# Mutating an antibody Fv against Enterococcus Prp

The target is the ribosomal processing cysteine protease Prp from Enterococcus: MIKATFKKNDDYFSSITMNGHAQFSEKGTDIVCAGVSALFITIINELSGEVGVTNSENGQTISFEPTRKNAILLTTLLHGLESIEMQYPENVCVEVIE

The starting binder is an antibody Fv: VH: EVQLVESGGGLVQPGGSLRLSCAASGFTSSSYIAHWVRQAPGKGLEWVASIVTNSGRTYYADSVKGRFTISADTSKNTAYLQMNSLRAEDTAVYYCARPNPDPPQGAALAYWGQGTLVTVSS VL: DIQMTQSPSSLSASVGDRVTITCRASQSIIDLLAWYQQKPGKAPKLLIYSADNLQSGVPSRFSGSRSGTDFTLTISSLQPEDFATYYCQQGLRFPLTFGQGTKVEIK

This is the structural model for those sequences.
């Protein structure tokens, strides 16, 4: 299962953690994993300002400045991942924490 | 053998509360999205709320935000809709609905209950 | 929010007629559109998922098609049991939205 966790501070996202991305090379999830990866990489590469990357045992965390551009990018990422989750609820899980 | 059965509808005064239940049987996966859809008398279909069972994330129509709470108990195969601060415009037949998980059909709602009537009237 | 505009609101037809119902999305929904049939006093029944896929157990006289944001439900030869109200629904994102419905009546 791919798990995407958005950290929200009141009015903006401050980070996203992607977990399980390297763990989904299984048959039947290749297209979902590819779609999530393409969306994630595209969005992350467009982030403005200082961008932090932290790797842990269970995922990669991207932290970023709360700019208007970054807010639009993260909202776009959230909506894209939610649409994939709606189609593949066994394979993608989207969380928002504060 | 697959079934969804709603219960808990009835007559309630404005400002009152009701709790609807949707008991599911014949489903094999605990990873799904459960939906509530309502239909006012003589009107079309309106999506009300959804819950993603894996994360517990919930989504609500603007017309019910802050008043309704969707929840699920996957160990009992049951979804719930807690309805508070009910208004006359909430009068409807309430359906629970779910997608077919195998084969996946996206958010197309393959399974529907028969509905439970909620009447909000003085 | 994605608006689903369905037309016509109602139509009259005879048994054996070809019936076409149109649904337009206010923005791209890819092919994530479902069609439902509802008879009075009954729950909706899924007919078509993903724009053009026939649900199991649905007669082959029902078909769906897509052109951009325009979606069409076709009944090739209307049968007596097809007199009902039909709804489209987008499944791309929340809030899920339905068309306002098309009532198919006996002429």
């Amino acid at each position: 299962m791919i798990k995407a966790t958005f950290k929200k501070n009141d009015d903006y996202f401050s980070s996203i953690t992607m977990n399980g991305h390297a763990q989904f090379s299984e048959k039947g999830t290749d297209i979902v994993c590819a779609g999530v990866s393409a969306l994630f990489i595209t969005i992350i590469n467009e982030l403005s300002g200082e961008v932090g990357v932290t790797n842990s045992e269970n995922g990669q965390t991207i932290s970023f400045e709360p700019t208007r551009k970054n807010a639009i990018l993260l909202t776009t990422l959230l909506h894209g991942l939610e649409s994939i989750e709606m189609q593949y609820p066994e394979n993608v899980c989207v969380e928002v924490i504060e | 053998e697959v079934q969804l059965v709603e219960s808990g509808g009835g007559l309630v005064q404005p400002g009152g509360s009701l709790r609807l239940s949707c008991a599911a049987s014949g489903f094999t996966s605990s990873s799904y999205i459960a939906h509530w859809v309502r239909q006012a008398p003589g009107k079309g279909l309106e999506w009300v709320a959804s819950i993603v069972t894996n994360s517990g994330r919930t989504y609500y129509a603007d017309s019910v935000k802050g008043r309704f709470t969707i929840s699920a108990d996957t160990s009992k195969n049951t979804a719930y809709l807690q309805m508070n601060s009910l208004r006359a415009e909430d009068t409807a037949v309430y359906y629970c609905a779910r997608p077919n998980p195998d084969p996946p059909q996206g958010a197309a709602l393959a399974y529907w209950g028969q509905g439970t009537l909620v009447t909000v009237s003085s | 929010d994605i608006q689903m505009t369905q037309s016509p609101s109602s139509l009259s037809a005879s048994v054996g007629d070809r019936v076409t119902i149109t649904c337009r999305a206010s923005q791209s929904i890819i092919d994530l559109l479902a069609w439902y049939q509802q008879k009075p006093g009954k729950a909706p029944k899924l007919l078509i998922y993903s724009a053009d896929n026939l649900q199991s157990g649905v007669p082959s006289r029902f078909s769906g098609s897509r052109s951009g944001t325009d979606f069409t439900l076709t009944i090739s030869s209307l049968q007596p049991e097809d007199f009902a109200t039909y709804y489209c629904q987008q499944g791309l994102r929340f809030p899920l939205t339905f068309g306002q419905g098309t009532k198919v009546e006996i002429k």

Binder residues carry H: for the heavy chain or L: for the light chain, and residues without a prefix belong to the target. Numbering is sequential along each chain and follows no antibody scheme. All structures and binding effects here are computed, not measured, and may be mistaken.

## The site

The Fv sits against a target helix bearing Glu82, Ser83, Glu85, Met86 and Gln87, and against the following loop with Pro89 and Glu90. H:Ile33, H:Ala107, L:Phe94 and L:Leu96 gather around the nonpolar Met86. Nearby, H:Val52 rests on Glu85 and L:Leu32 on Gln87.

Among the polar contacts, Glu82 forms a salt bridge with H:Arg57 and a hydrogen bond with H:Tyr59. Further hydrogen bonds join H:Ser29 to Glu90, H:Asn54 to the backbone of Pro89, and the backbone of L:Leu92 to Ser83.

Each variant adds one mutation to the running best, which at first is the starting design.

## L:Phe94 to Asp

Once L:Phe94 to Asp is introduced, the predicted interaction with the target weakens sharply. The phenylalanine in CDR-L3 lies against Met86, whereas the aspartate variant cannot be placed on the target with confidence, so its contacts are unknown. A short, charged side chain is probably a poor replacement for a ring that covers methionine. L:Phe94 stays.

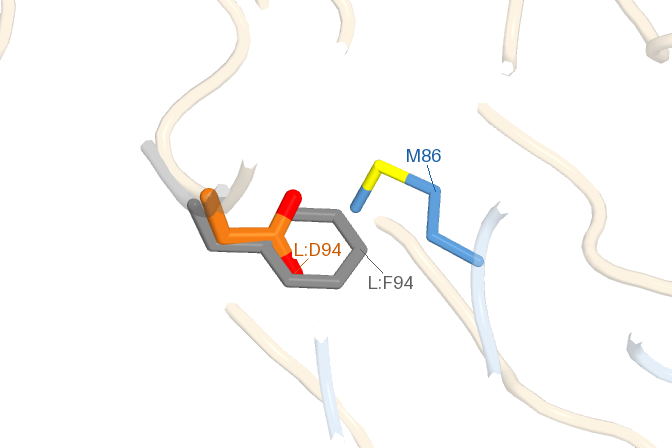
L:Phe94 to Asp beside Met86, with the old side chain in gray, the new one in orange and the target residue in blue. The close-ups each come from a single predicted structure, whose polar contacts are dashed; some don't hold up in repeat predictions, and the text doesn't count them.

## L:Leu92 to Asn

With L:Leu92 to Asn in place, the binder is predicted to roughly match the running best. This CDR-L3 position keeps its backbone hydrogen bond to Ser83, and the new amide adds a second, while L:Leu96 loses contact with Met86. The changes may offset each other, or the new bond may merely replace one to water. The mutation is dropped.

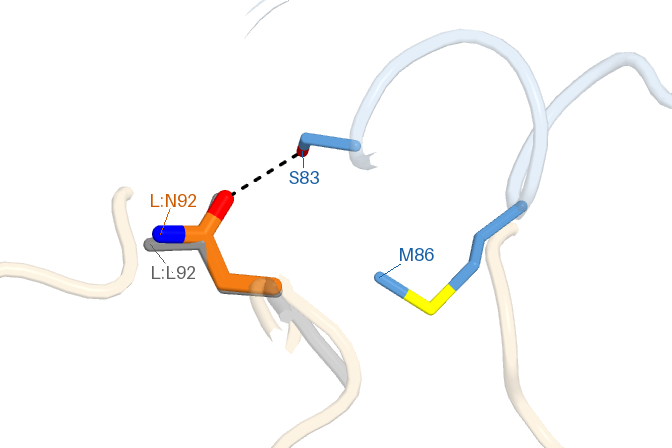
L:Leu92 to Asn, with target Ser83 and Met86.

## H:Gln105 to Gly

Changing H:Gln105 to Gly makes no appreciable difference to modelled complex formation. Neither residue holds a lasting contact with the target from this spot in CDR-H3, which suggests that the side chain contributes little. The starting design remains the running best.

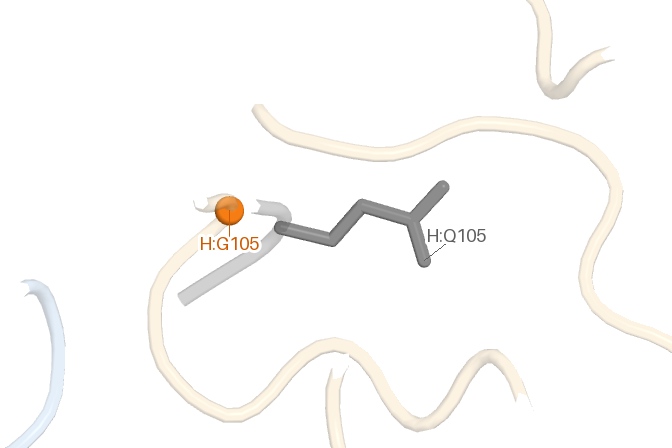
H:Gln105 to Gly, with no target residue near enough to be drawn.

## L:Gly91 to Val

The variant L:Gly91 to Val shows a gain in predicted affinity. Both glycine and valine only graze Met86 from CDR-L3, and elsewhere H:Arg57 loses its contact with Glu95, so the contacts do not explain the gain. One possibility is that valine, whose backbone is more restricted than glycine's, steadies the loop. This variant becomes the running best.

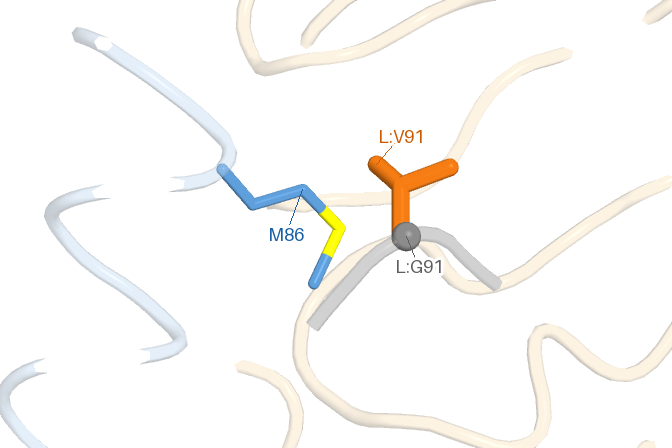
L:Gly91 to Val, with target Met86.

## H:Ser31 to Ala

Once H:Ser31 to Ala is introduced, the computed interaction persists essentially unaltered. Alanine in CDR-H1 leans on Glu90 as serine does, so the hydroxyl appears dispensable. The backbones of H:Ala107 and L:Val91 gain hydrogen bonds to Gln87 and H:Pro104 leaves Tyr88, without net benefit. H:Ser31 is retained.

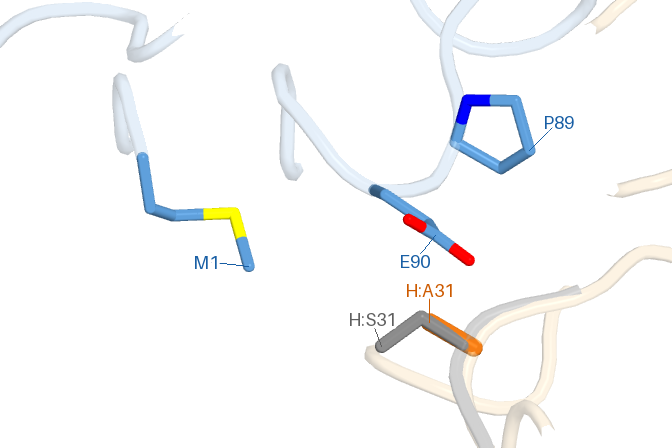
H:Ser31 to Ala, with target Met1, Pro89 and Glu90.

## H:Pro99 to Lys

With H:Pro99 to Lys in place, the binder is predicted to outperform the running best. Proline at this CDR-H3 position has no stable contact with the target, while lysine reaches Pro89. H:Pro103 takes over from H:Pro104 against Tyr88, and the backbones of H:Ala107 and L:Val91 form hydrogen bonds to Gln87.

Lysine's long hydrocarbon stem can lie against a proline ring, and removing the binder's own proline may let the loop settle differently. The same Gln87 bonds appear with H:Ser31 to Ala without a gain, so they are unlikely to be the whole reason. H:Lys99 is carried forward with L:Val91.

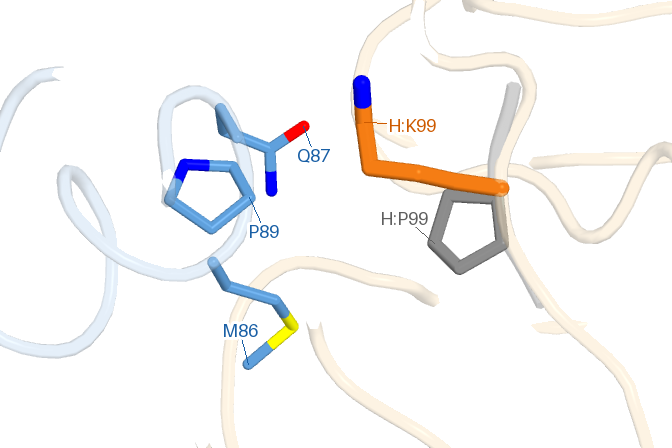
H:Pro99 to Lys, with target Met86, Gln87 and Pro89.

## H:Ser55 to His

Changing H:Ser55 to His has little consequence for predicted complex formation. Serine in CDR-H2 brushes the target strand at Cys93, Val94 and Glu95. Histidine presses against Glu85 and hydrogen bonds to both that residue and the Val94 backbone. H:Asn54 also gains bonds to Glu85 and the Val92 backbone, and H:Lys99 gains one to the Gln87 backbone.

In exchange, H:Ser29 and H:Ser31 let go of Glu90, and H:Tyr59 loses its hydrogen bond to Glu82. The new contacts seem to be paid for with old ones, which is why the whole interface needs checking after a mutation. The running best is unchanged.

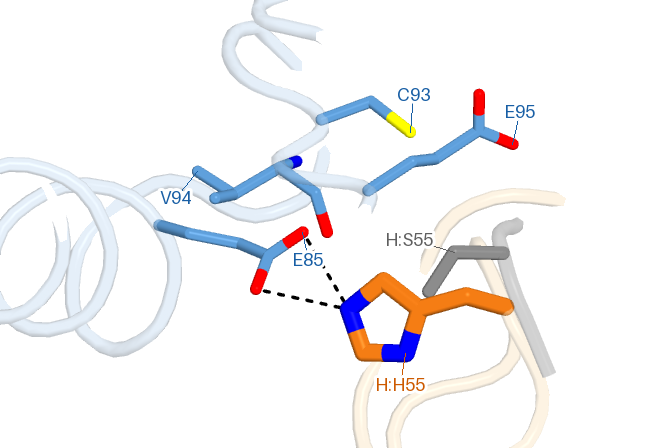
H:Ser55 to His, with target Glu85, Cys93, Val94 and Glu95.

## L:Leu92 to Tyr

The variant L:Leu92 to Tyr shows no real change in computed affinity. Tyrosine preserves the backbone hydrogen bond to Ser83 and adds packing against that residue. Leucine, asparagine and tyrosine fare alike here, suggesting that their shared backbone contact matters more than the side chain. L:Leu92 stays.

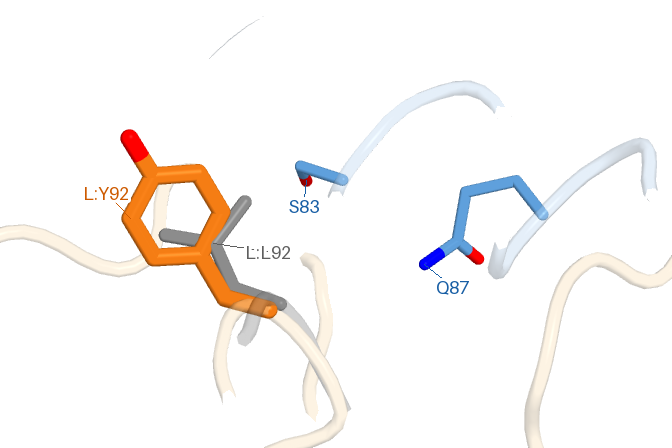
L:Leu92 to Tyr, with target Ser83 and Gln87.

## L:Phe94 to Trp

Once L:Phe94 to Trp is introduced, the predicted interaction strengthens. Tryptophan keeps the contact with Met86 and extends to Glu82. Its larger ring system probably covers more of the helix, since these two residues lie one turn apart. The heavy loss with aspartate fits the same preference for a broad, largely nonpolar surface. L:Trp94 joins L:Val91 and H:Lys99 in the running best.

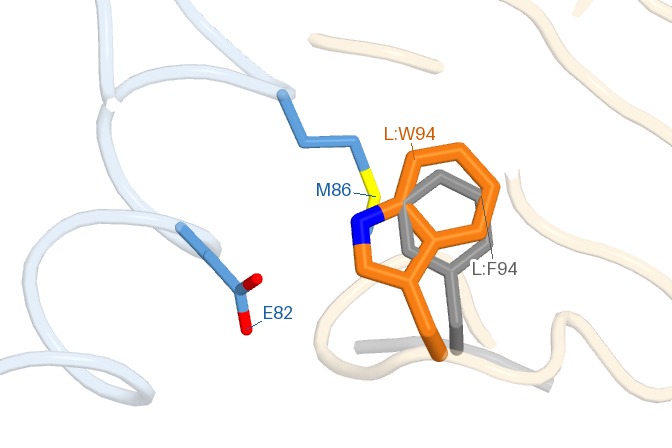
L:Phe94 to Trp, with target Glu82 and Met86.

## H:Ser31 to Ala, revisited

With H:Ser31 to Ala in place alongside H:Lys99 and L:Trp94, the binder is expected to perform about as well as the running best. A mutation can behave differently as its surroundings change, but here either side chain again touches Glu90. The serine is kept.

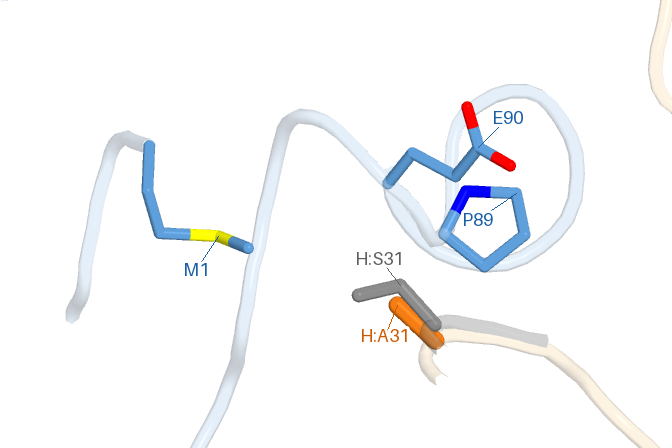
H:Ser31 to Ala, shown near target Met1, Pro89 and Glu90.

## H:Lys99 to Ile

Changing H:Lys99 to Ile leaves modelled complex formation about as favorable as before. Isoleucine also rests on Pro89. The Tyr88 contact passes back from H:Pro103 to H:Pro104, H:Ser29 gains packing against Glu90, and the backbone bonds from H:Ala107 and L:Val91 to Gln87 disappear.

Because an uncharged residue does as well, lysine's advantage over proline probably owes little to charge. Reaching Pro89 and removing the binder's proline both remain plausible reasons. H:Lys99 stays.

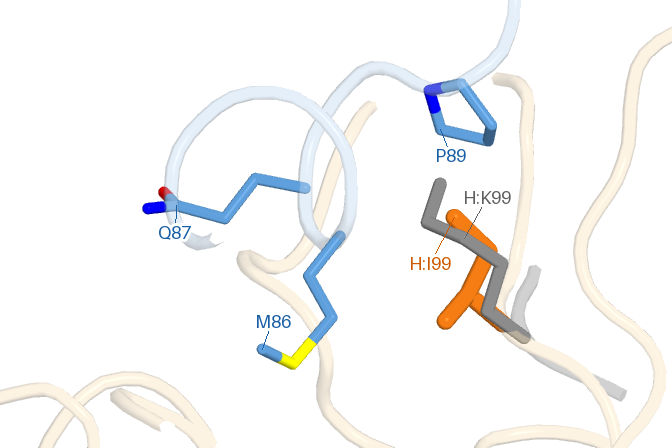
H:Lys99 to Ile, with target Met86, Gln87 and Pro89.

## H:Gln105 to Gly, revisited

The variant H:Gln105 to Gly, made from the current running best, again shows essentially no change in predicted affinity. Neither residue engages the target consistently. H:Pro103 loses its contact with Tyr88 at no evident cost, so that contact may be minor. The mutation is not kept.

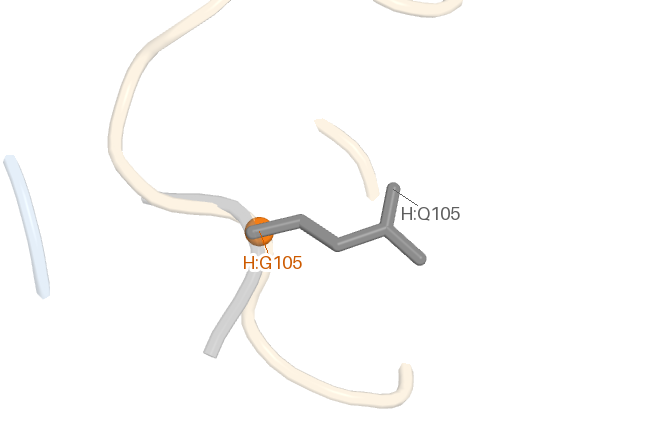
H:Gln105 to Gly, with no target residue within drawing range.

## H:Asn54 to Ser

Once H:Asn54 to Ser is introduced, the modelled interaction holds at about the same strength. In the running best, this CDR-H2 asparagine nestles against Met1 and Cys93 and hydrogen bonds to the Pro89 backbone. Serine keeps the packing but lacks the bond, which therefore seems inessential. H:Ser29 meanwhile trades its hydrogen bond to Glu90 for simple contact. H:Asn54 is retained.

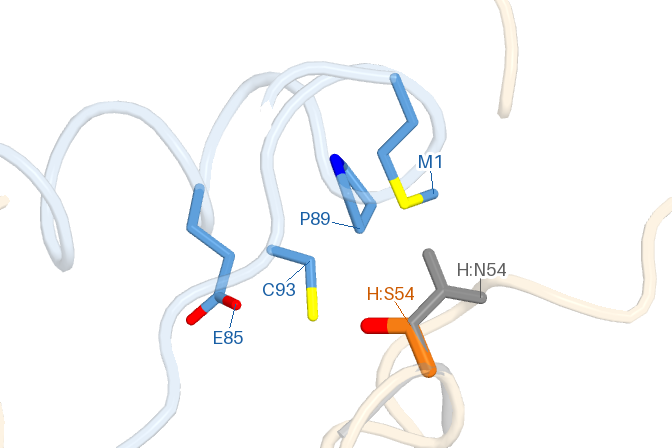
H:Asn54 to Ser, with target Met1, Glu85, Pro89 and Cys93.

## H:Ala107 to Leu

With H:Ala107 to Leu in place, the binder is predicted to fall far short of the running best. Alanine in CDR-H3 fits against Met86 and Gln87, and its backbone hydrogen bonds to Gln87. Leucine retains only the packing with Gln87. Although more hydrophobic, it loses the methionine, probably because it is too large for the space. H:Ala107 stays.

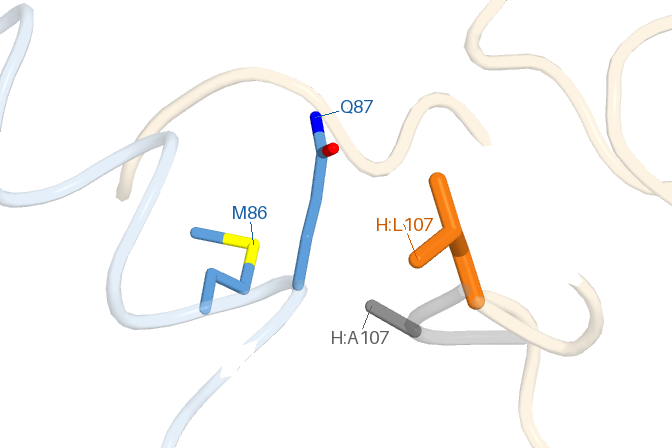
H:Ala107 to Leu, with target Met86 and Gln87.

## H:Asn54 to Trp

Changing H:Asn54 to Trp brings a large loss in predicted binding. Tryptophan touches Glu85, Pro89 and Cys93 and hydrogen bonds to Glu85, but gives up Met1 and the bond to the Pro89 backbone. Elsewhere, H:Ser29 and H:Ser31 lose Glu90, and H:Ile33 loses Pro89.

Serine lacks the same backbone bond without penalty, so the likelier cause is bulk that shifts CDR-H1 away from the target loop. The mutation is discarded.

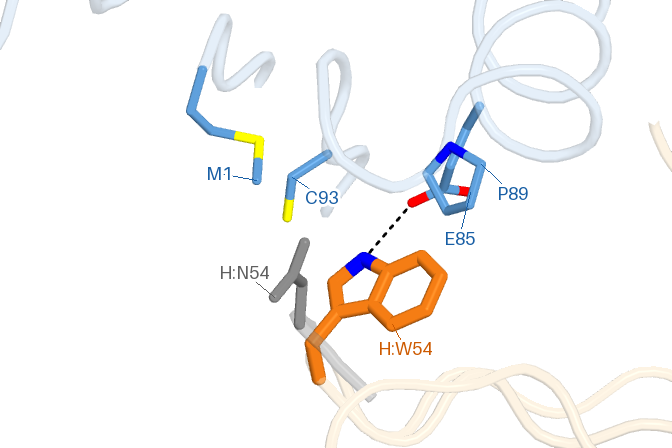
H:Asn54 to Trp, with target Met1, Glu85, Pro89 and Cys93.

## The resulting design

The overall best combines L:Gly91 to Val, H:Pro99 to Lys and L:Phe94 to Trp. It is predicted to bind far better than the starting design, and its interface is modelled with confidence.

Its sequence is: VH: EVQLVESGGGLVQPGGSLRLSCAASGFTSSSYIAHWVRQAPGKGLEWVASIVTNSGRTYYADSVKGRFTISADTSKNTAYLQMNSLRAEDTAVYYCARKNPDPPQGAALAYWGQGTLVTVSS VL: DIQMTQSPSSLSASVGDRVTITCRASQSIIDLLAWYQQKPGKAPKLLIYSADNLQSGVPSRFSGSRSGTDFTLTISSLQPEDFATYYCQQVLRWPLTFGQGTKVEIK

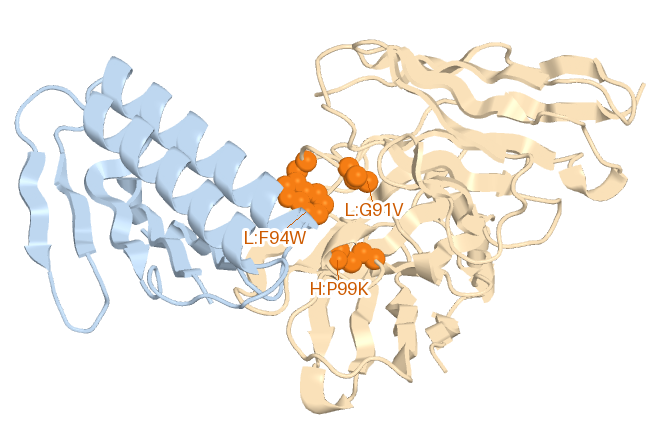
The whole final complex, with the target in pale blue, the binder in pale orange and the side chains that differ from the start as orange spheres.

## What this target wants from a binder

The predictions favor a close, nonpolar fit around Met86, supplied by H:Ile33, H:Ala107, L:Trp94 and L:Leu96. Size must suit each position: a large aromatic does best at L:94, while alanine does far better than leucine at H:107. At H:99, lysine or isoleucine can reach Pro89, and charge appears optional. Valine is preferred to glycine at L:91, for reasons the contacts leave open.

Around this core, the best model holds Glu82 with H:Arg57 and H:Tyr59, Glu90 with H:Ser29 and H:Ser31, and Ser83 and Gln87 through binder backbone hydrogen bonds. H:54 is best kept compact, as asparagine or serine. The mutations tried at H:31, H:55, H:105 and L:92 make little predicted difference, even when they add hydrogen bonds.

The predictions argue against aspartate at L:94 and against bulky side chains at H:107 or H:54, where added size appears to displace existing contacts.